Scientist: The target is a 3'-5' exonuclease from an unclassified Streptomyces, possibly just one domain of it: MCVINIQTTGLHHPRAIHIAVCTPDSVLLNTLINPRQQIEPAATRLHRHTRYTLRNAPVFGDVCPLLADTLQGRRCVTYNLPFTRHVLHHELTRLSRHRQFAAEWADAMPVVAHWTGLWSARHGTYRNQRLDGPHEARSKCEALIHKLNQLSTTG

The starting binder is: MTEEEKYFKKMSKKELVETFREYVEQYPVAKKRLDKLAKRVEKGDKDVDKELIEFYKMLQKDLVILA

This is the structural model for those sequences.
């Protein structure tokens, strides 16, 4: 089992700018990525990266084989799976690669919402909770591992 | 003018609506709101810019800021 977090350029044709994959004991992957695309101001305000700070990072195509090897055969937990899957889909499509990563995906965000138990009458659902830590992919992985440990120890 | 407003002035309103549609497929309430905004964009309503930015901020809050 591992956790993954991806920081991105934003919502419009999203590209990855930072990917981390971690287990409780180790960091399996932690890399910045040159998106070769403008970054939405809202995204830069969160993770502080610009085209300039990322100019010397590898492009997604260079990282993709290592990411695929890292995820293969693993149960991989993320926070907001639809968004994570959407970003990876865009990146794979750009590479003309339609083969999905061979991981067993799980989403912690709805589990945390239900566990927290704060009902939103406005939306008719439990409120999603903010994952702790700065918008930095390794820090978010550490926060998610911490949250998963809390879930396992309290029910 | 905010950095979001400057950024979105470079995009057509139709392009913004198409971008937002990718994120609301599984959210019927949000999809209905977007359909109403899309009709106003097609109609050429000048008062829609603020609501498009508010929709973007909602998507950021629900999809990006939490994770």
């Amino acid at each position: 089992m591992c956790v993954i977090n991806i920081q991105t350029t934003g919502l419009h044709h999203p590209r990855a700018i930072h990917i981390a994959v971690c287990t409780p004991d180790s960091v399996l992957l932690n890399t910045l990525i040159n998106p070769r695309q403008q970054i939405e101001p809202a995204a830069t305000r969160l993770h502080r990266h610009t085209r300039y700070t990322l100019r010397n990072a590898p492009v997604f195509g260079d990282v993709c084989p290592l990411l695929a090897d890292t995820l293969q055969g693993r149960r991989c937990v993320t926070y907001n799976l639809p968004f994570t899957r959407h970003v990876l889909h865009h990146e794979l499509t750009r590479l003309s690669r339609h083969r999905q990563f061979a991981a067993e995906w799980a989403d912690a965000m709805p589990v945390v919402a239900h566990w927290t138990g704060l009902w939103s009458a406005r939306h008719g659902t439990y409120r999603n909770q903010r994952l702790d830590g700065p918008h930095e992919a390794r820090s978010k992985c550490e926060a998610l591992i911490h949250k998963l440990n809390q879930l396992s120890t309290t029910g | 003018m905010t950095e979001e407003e400057k950024y979105f002035k470079k995009m057509s309103k139709k392009e913004l609506v198409e971008t937002f549609r990718e994120y609301v497929e599984q959210y019927p309430v949000a999809k209905k709101r977007l359909d109403k905004l899309a009709k106003r964009v097609e109609k050429g309503d000048k008062d829609v810019d603020k609501e498009l930015i508010e929709f973007y901020k909602m998507l950021q809050k629900d999809l990006v800021i939490l994770a």

Colleague: None of these binders has been made or tested, so all structures and binding effects are predictions.

Scientist: In the first round, does binding get worse or better with Y7V, Y56R, L63N and A67Y?

Colleague: Much worse, by prediction. No reliable pose emerges. In the template, binder Y7 and Y56 both touch the target's E40, and Y56 also lies against its L11. Losing both rings may matter, but the four mutations can't be separated.

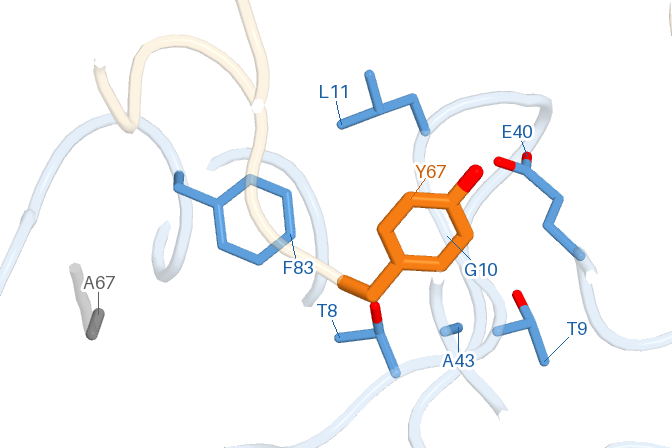
A67Y laid onto the earlier pose near target G10, L11 and F83, with the old side chain gray, the new orange and target residues blue. Here and below, any dashes link polar atoms that lie close in one sampled model; the description keeps to bonds found in a majority of the models.

Scientist: Can Y7F, Y56I, L59M and I65Q be regarded as beneficial?

Colleague: No, they are predicted to be very detrimental. In the binder's first helix, F7 keeps target E40 but loses Q38 and P41. In its fourth, I56 and M59 both leave target L11. Q65 trades its contacts with target L46 and H135 for a hydrogen bond to R130, apparently poor compensation.

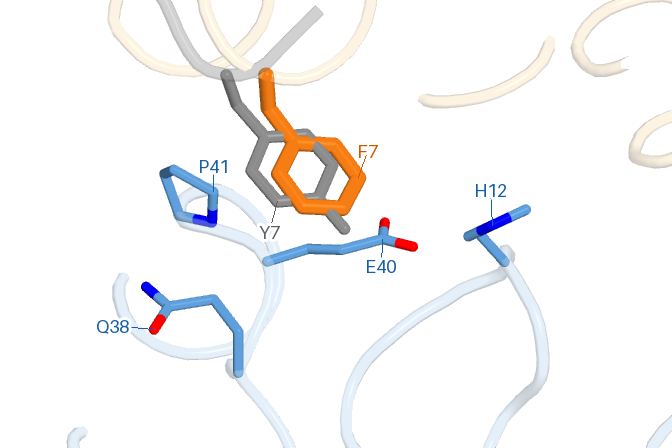
Y7F beside target Q38, E40 and P41.

Scientist: Y7I, K46I, Y56F and L66F: keep or toss?

Colleague: Toss; modelled binding worsens greatly. The pose shifts, and binder F66 moves from the target's N128–R130 loop to G10, L11, L46 and F83. That looks a suitable greasy home, but I7 and F56 both lose target E40. Binder position 46 makes no lasting contact either way.

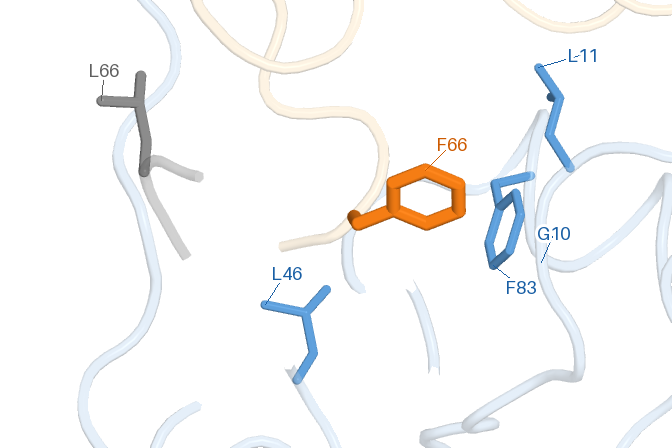
L66F near target G10, L11, L46 and F83, with the old binder laid onto the new pose.

Scientist: Are T19N, Y23V, L59F and Q60I a gain or a loss?

Colleague: A large predicted loss. The model finds no dependable pose. All four original residues touch target L11, and binder Y23 also hydrogen-bonds to its backbone, which valine's side chain cannot do. Disturbing so much around one leucine may be the trouble.

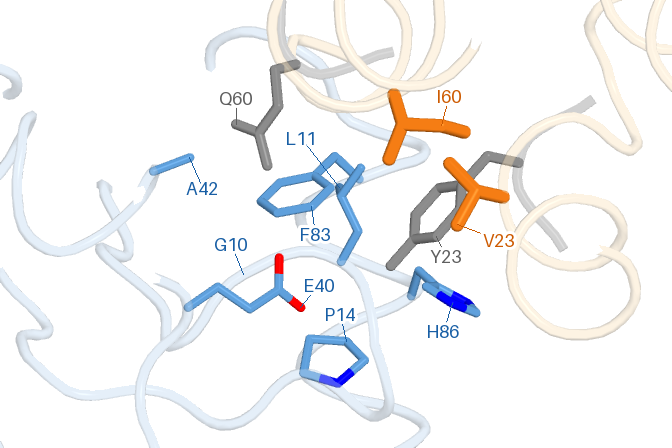
Y23V and Q60I laid onto the earlier pose around target L11, A42 and F83.

Scientist: Is binding worse or better with D62L alone?

Colleague: Much worse, the prediction says. Binder D62, in the fourth helix, has no steady target contact here, and leucine only grazes target N80. The contacts don't explain so large a drop.

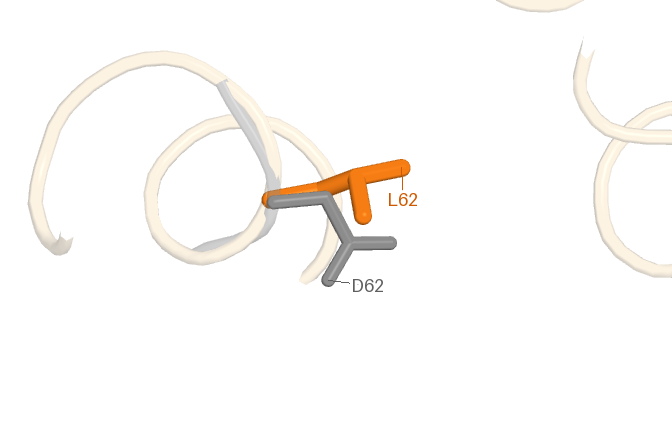
D62L, with no target residue close enough to be drawn.

Scientist: Are L66I and A67P, at the binder's tail, beneficial?

Colleague: Yes, they are predicted to help, and this becomes the template. The pose shifts. Binder A67 touched target N5 and Y79, whereas P67 nestles against G10, L11, A43 and L46. I66 gives up the target's N128–R130 loop and only brushes L46, F83 and H135. Proline's rigid, nonpolar ring plausibly suits its new patch, though the pair shares the credit.

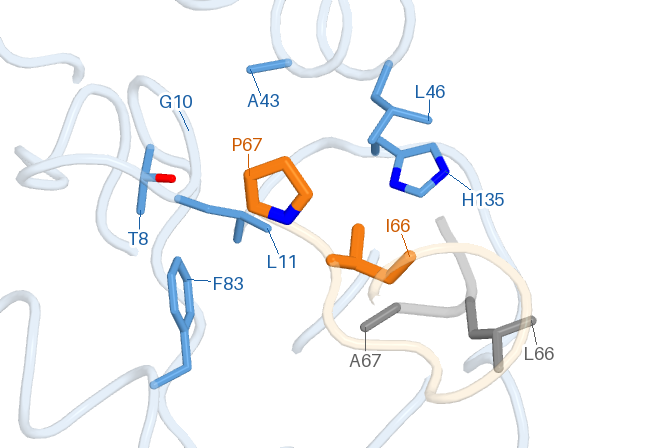
A67P and L66I near target G10, L11, A43 and L46, with the old binder laid onto the new pose.

Scientist: V29T with I65K: keep or toss?

Colleague: Toss; predicted binding worsens. Binder position 29, in the third helix, touches target H123 either way. K65 reaches target M109, N128 and Q129, where isoleucine only skimmed L11 and N80. However, binder Q60 and K61 lose their backbone hydrogen bonds to target R130, so the rearrangement may cost more than it adds.

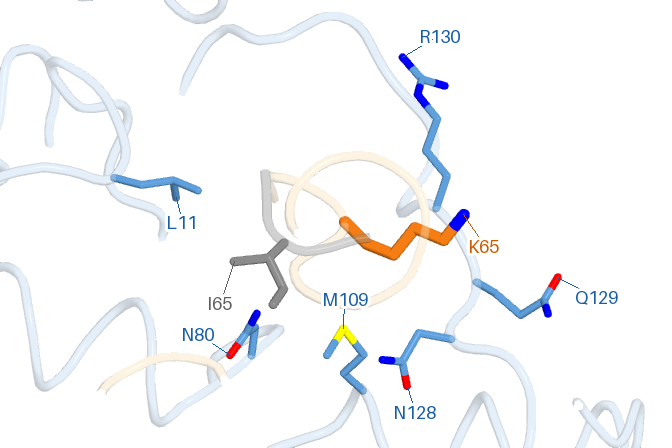
I65K with target M109, N128 and Q129.

Scientist: Is Y27W a gain or a loss?

Colleague: A loss, as modelled. Both rings at this binder loop position rest on target T125, but only tyrosine hydrogen-bonds to N128. Its hydroxyl seems more useful than tryptophan's extra bulk.

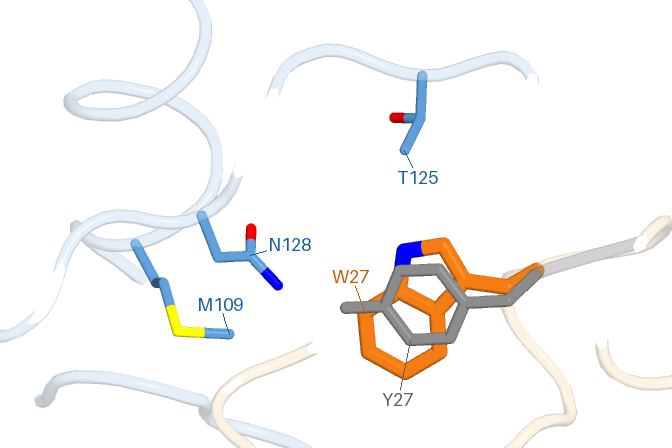
Y27W beside target T125 and N128.

Scientist: Can you tell me whether binding gets worse or better with E15D, Y23F, Q26V and Q60Y?

Colleague: Worse, by prediction. Binder D15 still hydrogen-bonds to target H12, and V26 loses only a faint touch on P82. F23 cannot bond to the target's L11 backbone. Y60 adds target E40, A42 and L46, while binder P67 leaves G10, L11 and A43. The new tyrosine may be crowding out the tail.

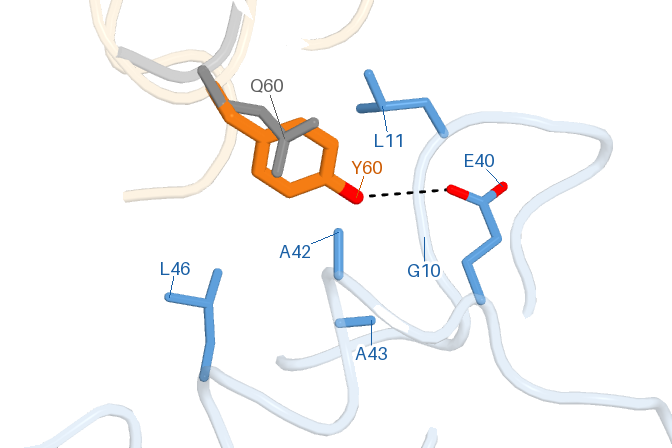
Q60Y among target L11, E40, A42 and L46.

Scientist: Is Y56F beneficial by itself?

Colleague: No, it is predicted to be detrimental. The ring still meets target L11 and A42, but the hydrogen bond to E40 goes, and binder L59 slips off L11. Only a hydroxyl is removed, which suggests this site wants both a ring and a donor for the carboxylate.

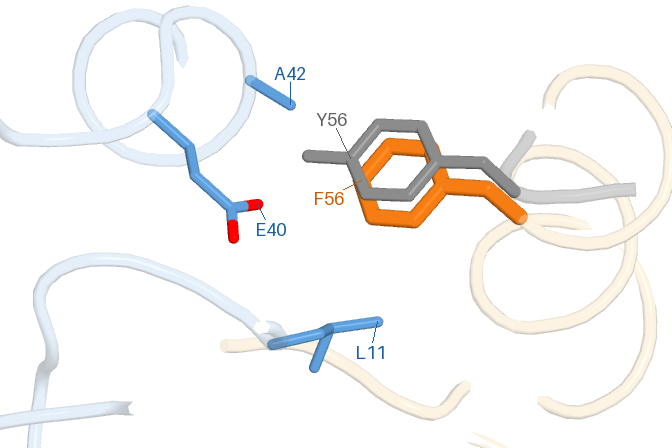
Y56F with target L11, E40 and A42.

Scientist: Y7I alone: keep or toss?

Colleague: Toss; computed binding worsens. Binder Y7 spans target E40 and P41, whereas isoleucine reaches only P41. A flat ring probably covers this stretch better than a short, branched chain.

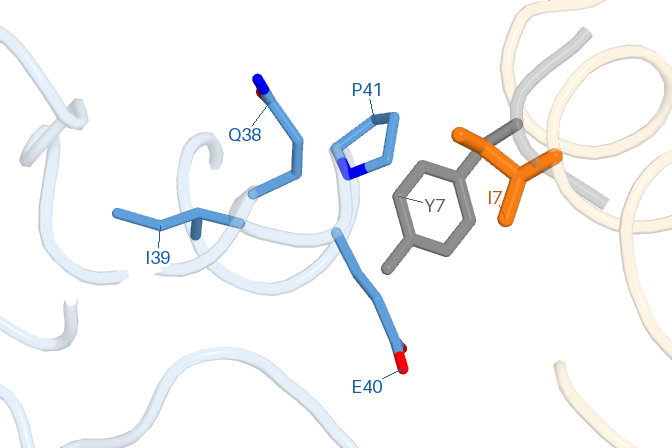
Y7I beside target E40 and P41.

Scientist: Are Y7H, T19D, V29K and V64L a gain or a loss?

Colleague: A predicted gain, and all four enter the template. Binder H7 still spans target E40 and P41. In the second helix, T19 merely touched target H12, but D19 hydrogen-bonds to H12, H86 and the backbone of H13. K29 adds a bond to the target's A121 backbone, and L64 adds Q129 to its contacts with N128 and R130. A carboxylate suits a histidine cluster, although no mutation can claim the gain alone.

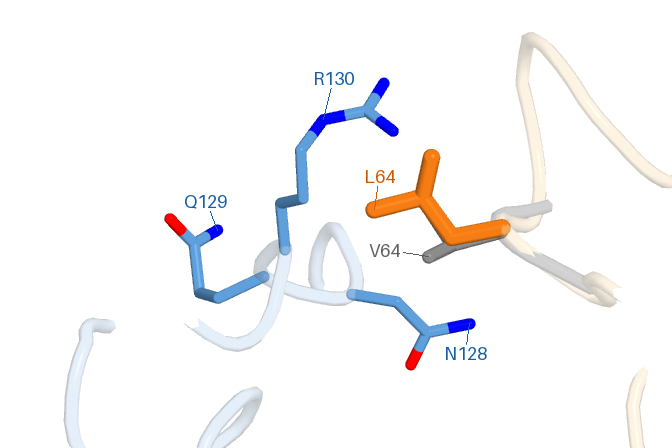
V64L against target N128, Q129 and R130.

Scientist: Is binding worse or better with M11V?

Colleague: Better, by prediction, so V11 joins the template. This binder loop residue keeps target H12 and gives up E40. Binder F8 now touches E40, and E3 forms a salt bridge with target R45. The smaller side chain may let the first helix settle more snugly.

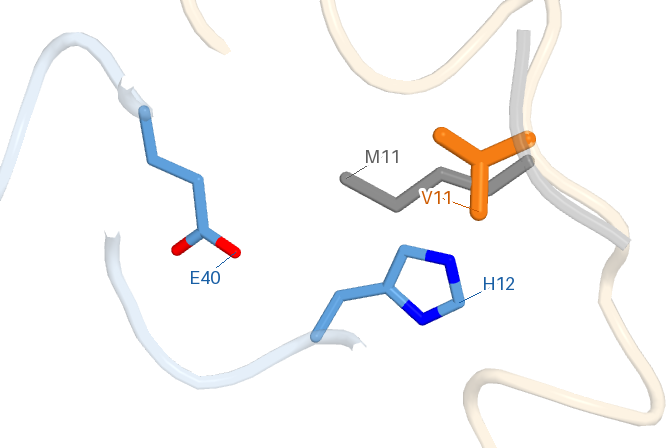
M11V near target H12 and E40.

Scientist: Can E4Q, D19N, I66V and P67T be considered beneficial?

Colleague: No, the predicted harm is large. Binder Q4 finds target E40 and A42, but both salt bridges to R45 vanish. N19 keeps several hydrogen bonds without the charge. V66 moves from target H135 to L11 and F83, while T67 abandons T8, G10, A43 and L46. Both lost charge pairing and lost tail packing could contribute.

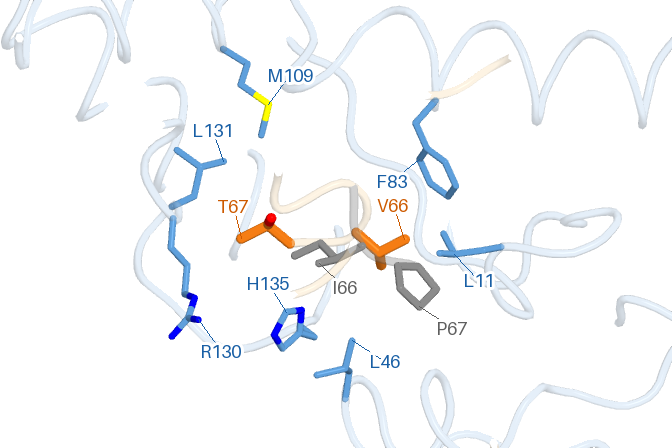
P67T and I66V near target L11, F83 and H135, with the old binder laid onto the new pose.

Scientist: E3L, R33K, L59Y and L63K: keep or toss?

Colleague: Toss; modelled binding falls sharply. Binder L3 keeps target P41 but cannot pair with R45, and K33 sits near the like-charged target R122. Y59 loses target L11, and K63 loses a backbone hydrogen bond to N128. Any of these could hurt.

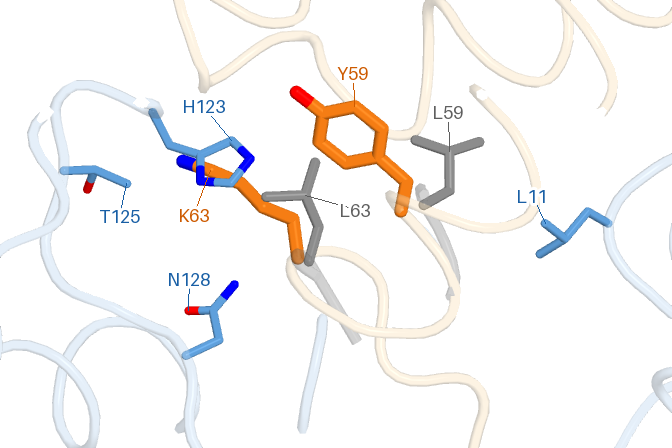
L63K and L59Y near target L11, H123 and N128.

Scientist: Is L64A a gain or a loss?

Colleague: Neither; the prediction is about level, and the template keeps leucine. Alanine only grazes the target's N128 and R130, where leucine packed, but binder Q60 regains its backbone bond to R130. That leucine's packing appears dispensable.

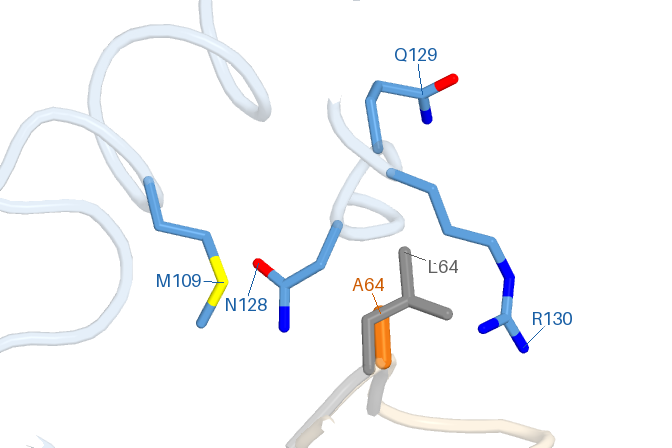
L64A beside target M109, N128 and R130.

Scientist: With D19V, F20I, Y23K and Y56F, does binding to the target get worse or better?

Colleague: Far worse, as computed. No trustworthy pose remains. Binder F20 had no steady contact, but the other mutations remove D19's bonds to the target histidines, Y23's ring against target L11 and F83, and Y56's bond to E40. Several anchors probably go at once.

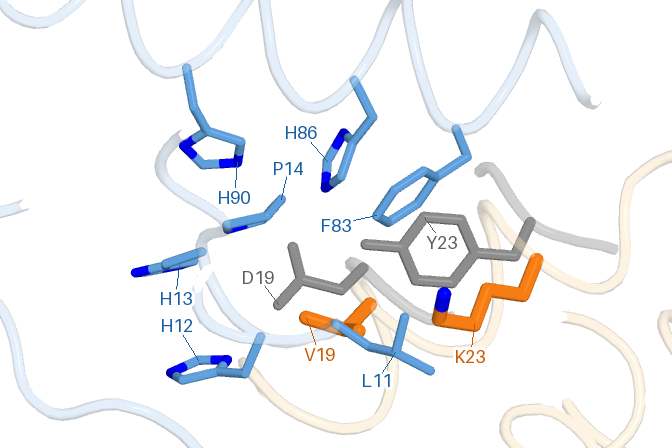
D19V and Y23K laid onto the earlier pose near target L11, H12, H13 and H86.

Scientist: Is E4R beneficial?

Colleague: No, it is expected to weaken binding. Binder E4 forms a salt bridge with target R45, and arginine puts a positive charge there instead. Attraction presumably turns into repulsion.

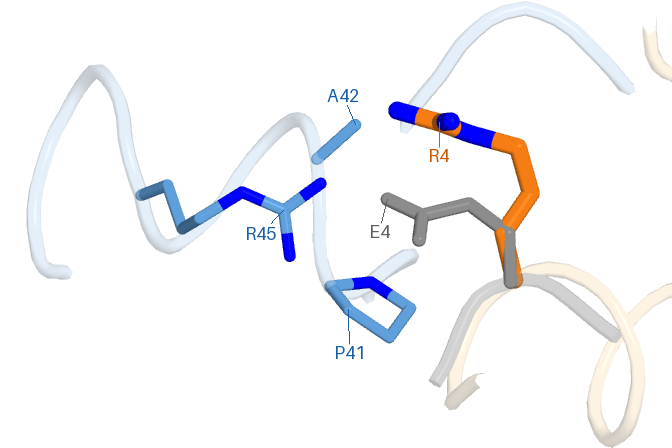
E4R beside target R45.

Scientist: E4M with Y23F: keep or toss?

Colleague: Toss; predicted binding worsens greatly. Binder M4 touches target P41 but forfeits the R45 salt bridge. F23 keeps its packing on target L11, F83 and H86, yet loses the hydrogen bond to L11's backbone. Nonpolar contact seemingly cannot replace these polar links, though their separate shares are unknown.

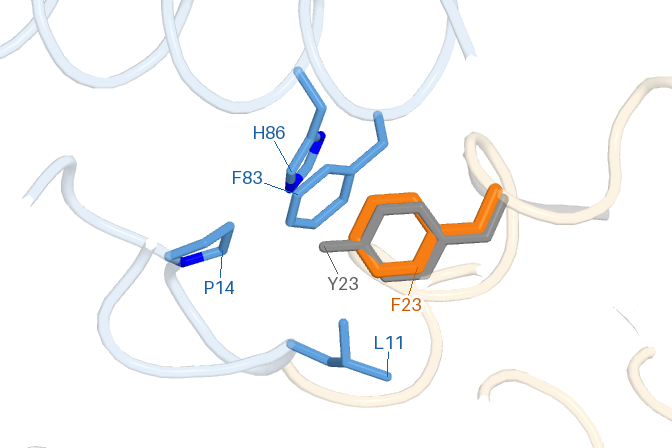
Y23F among target L11, F83 and H86.

Scientist: Which design is best overall?

Colleague: The template carrying Y7H, M11V, T19D, V29K, V64L, L66I and A67P. It has a confidently modelled interface and is predicted to bind far better than the start: MTEEEKHFKKVSKKELVEDFREYVEQYPKAKKRLDKLAKRVEKGDKDVDKELIEFYKMLQKDLLIIP

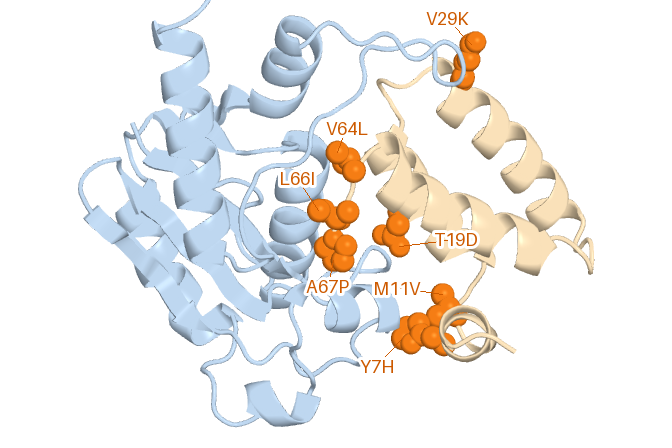
The final complex, with the target pale blue, the binder pale orange and side chains that differ from the start as orange spheres.

Scientist: What does this target want from a binder?

Colleague: The predictions favor surrounding target L11 with binder Y23, Y56, L59 and Q60. Tyrosine hydroxyls at binder positions 23, 27 and 56 reach the target's L11 backbone, N128 and E40 respectively. The evidence is clearest for 27 and 56, which were changed singly.

They also favor acids at binder positions 3 and 4 facing target R45, a ring at 7 spanning target E40 and P41, and a compact valine at 11. Binder D62 is worth keeping, and in the final pose it pairs with target R122. Binder D19 among the target histidines, K29 by the target's A121 backbone and P67 against its G10, A43 and L46 all look suitable, though each arrived with other mutations. Binder position 64 tolerates alanine.

The things to avoid, by these predictions, are positive charge facing target R45, removing those tyrosine hydroxyls, and trading the binder's interface acids for greasy side chains.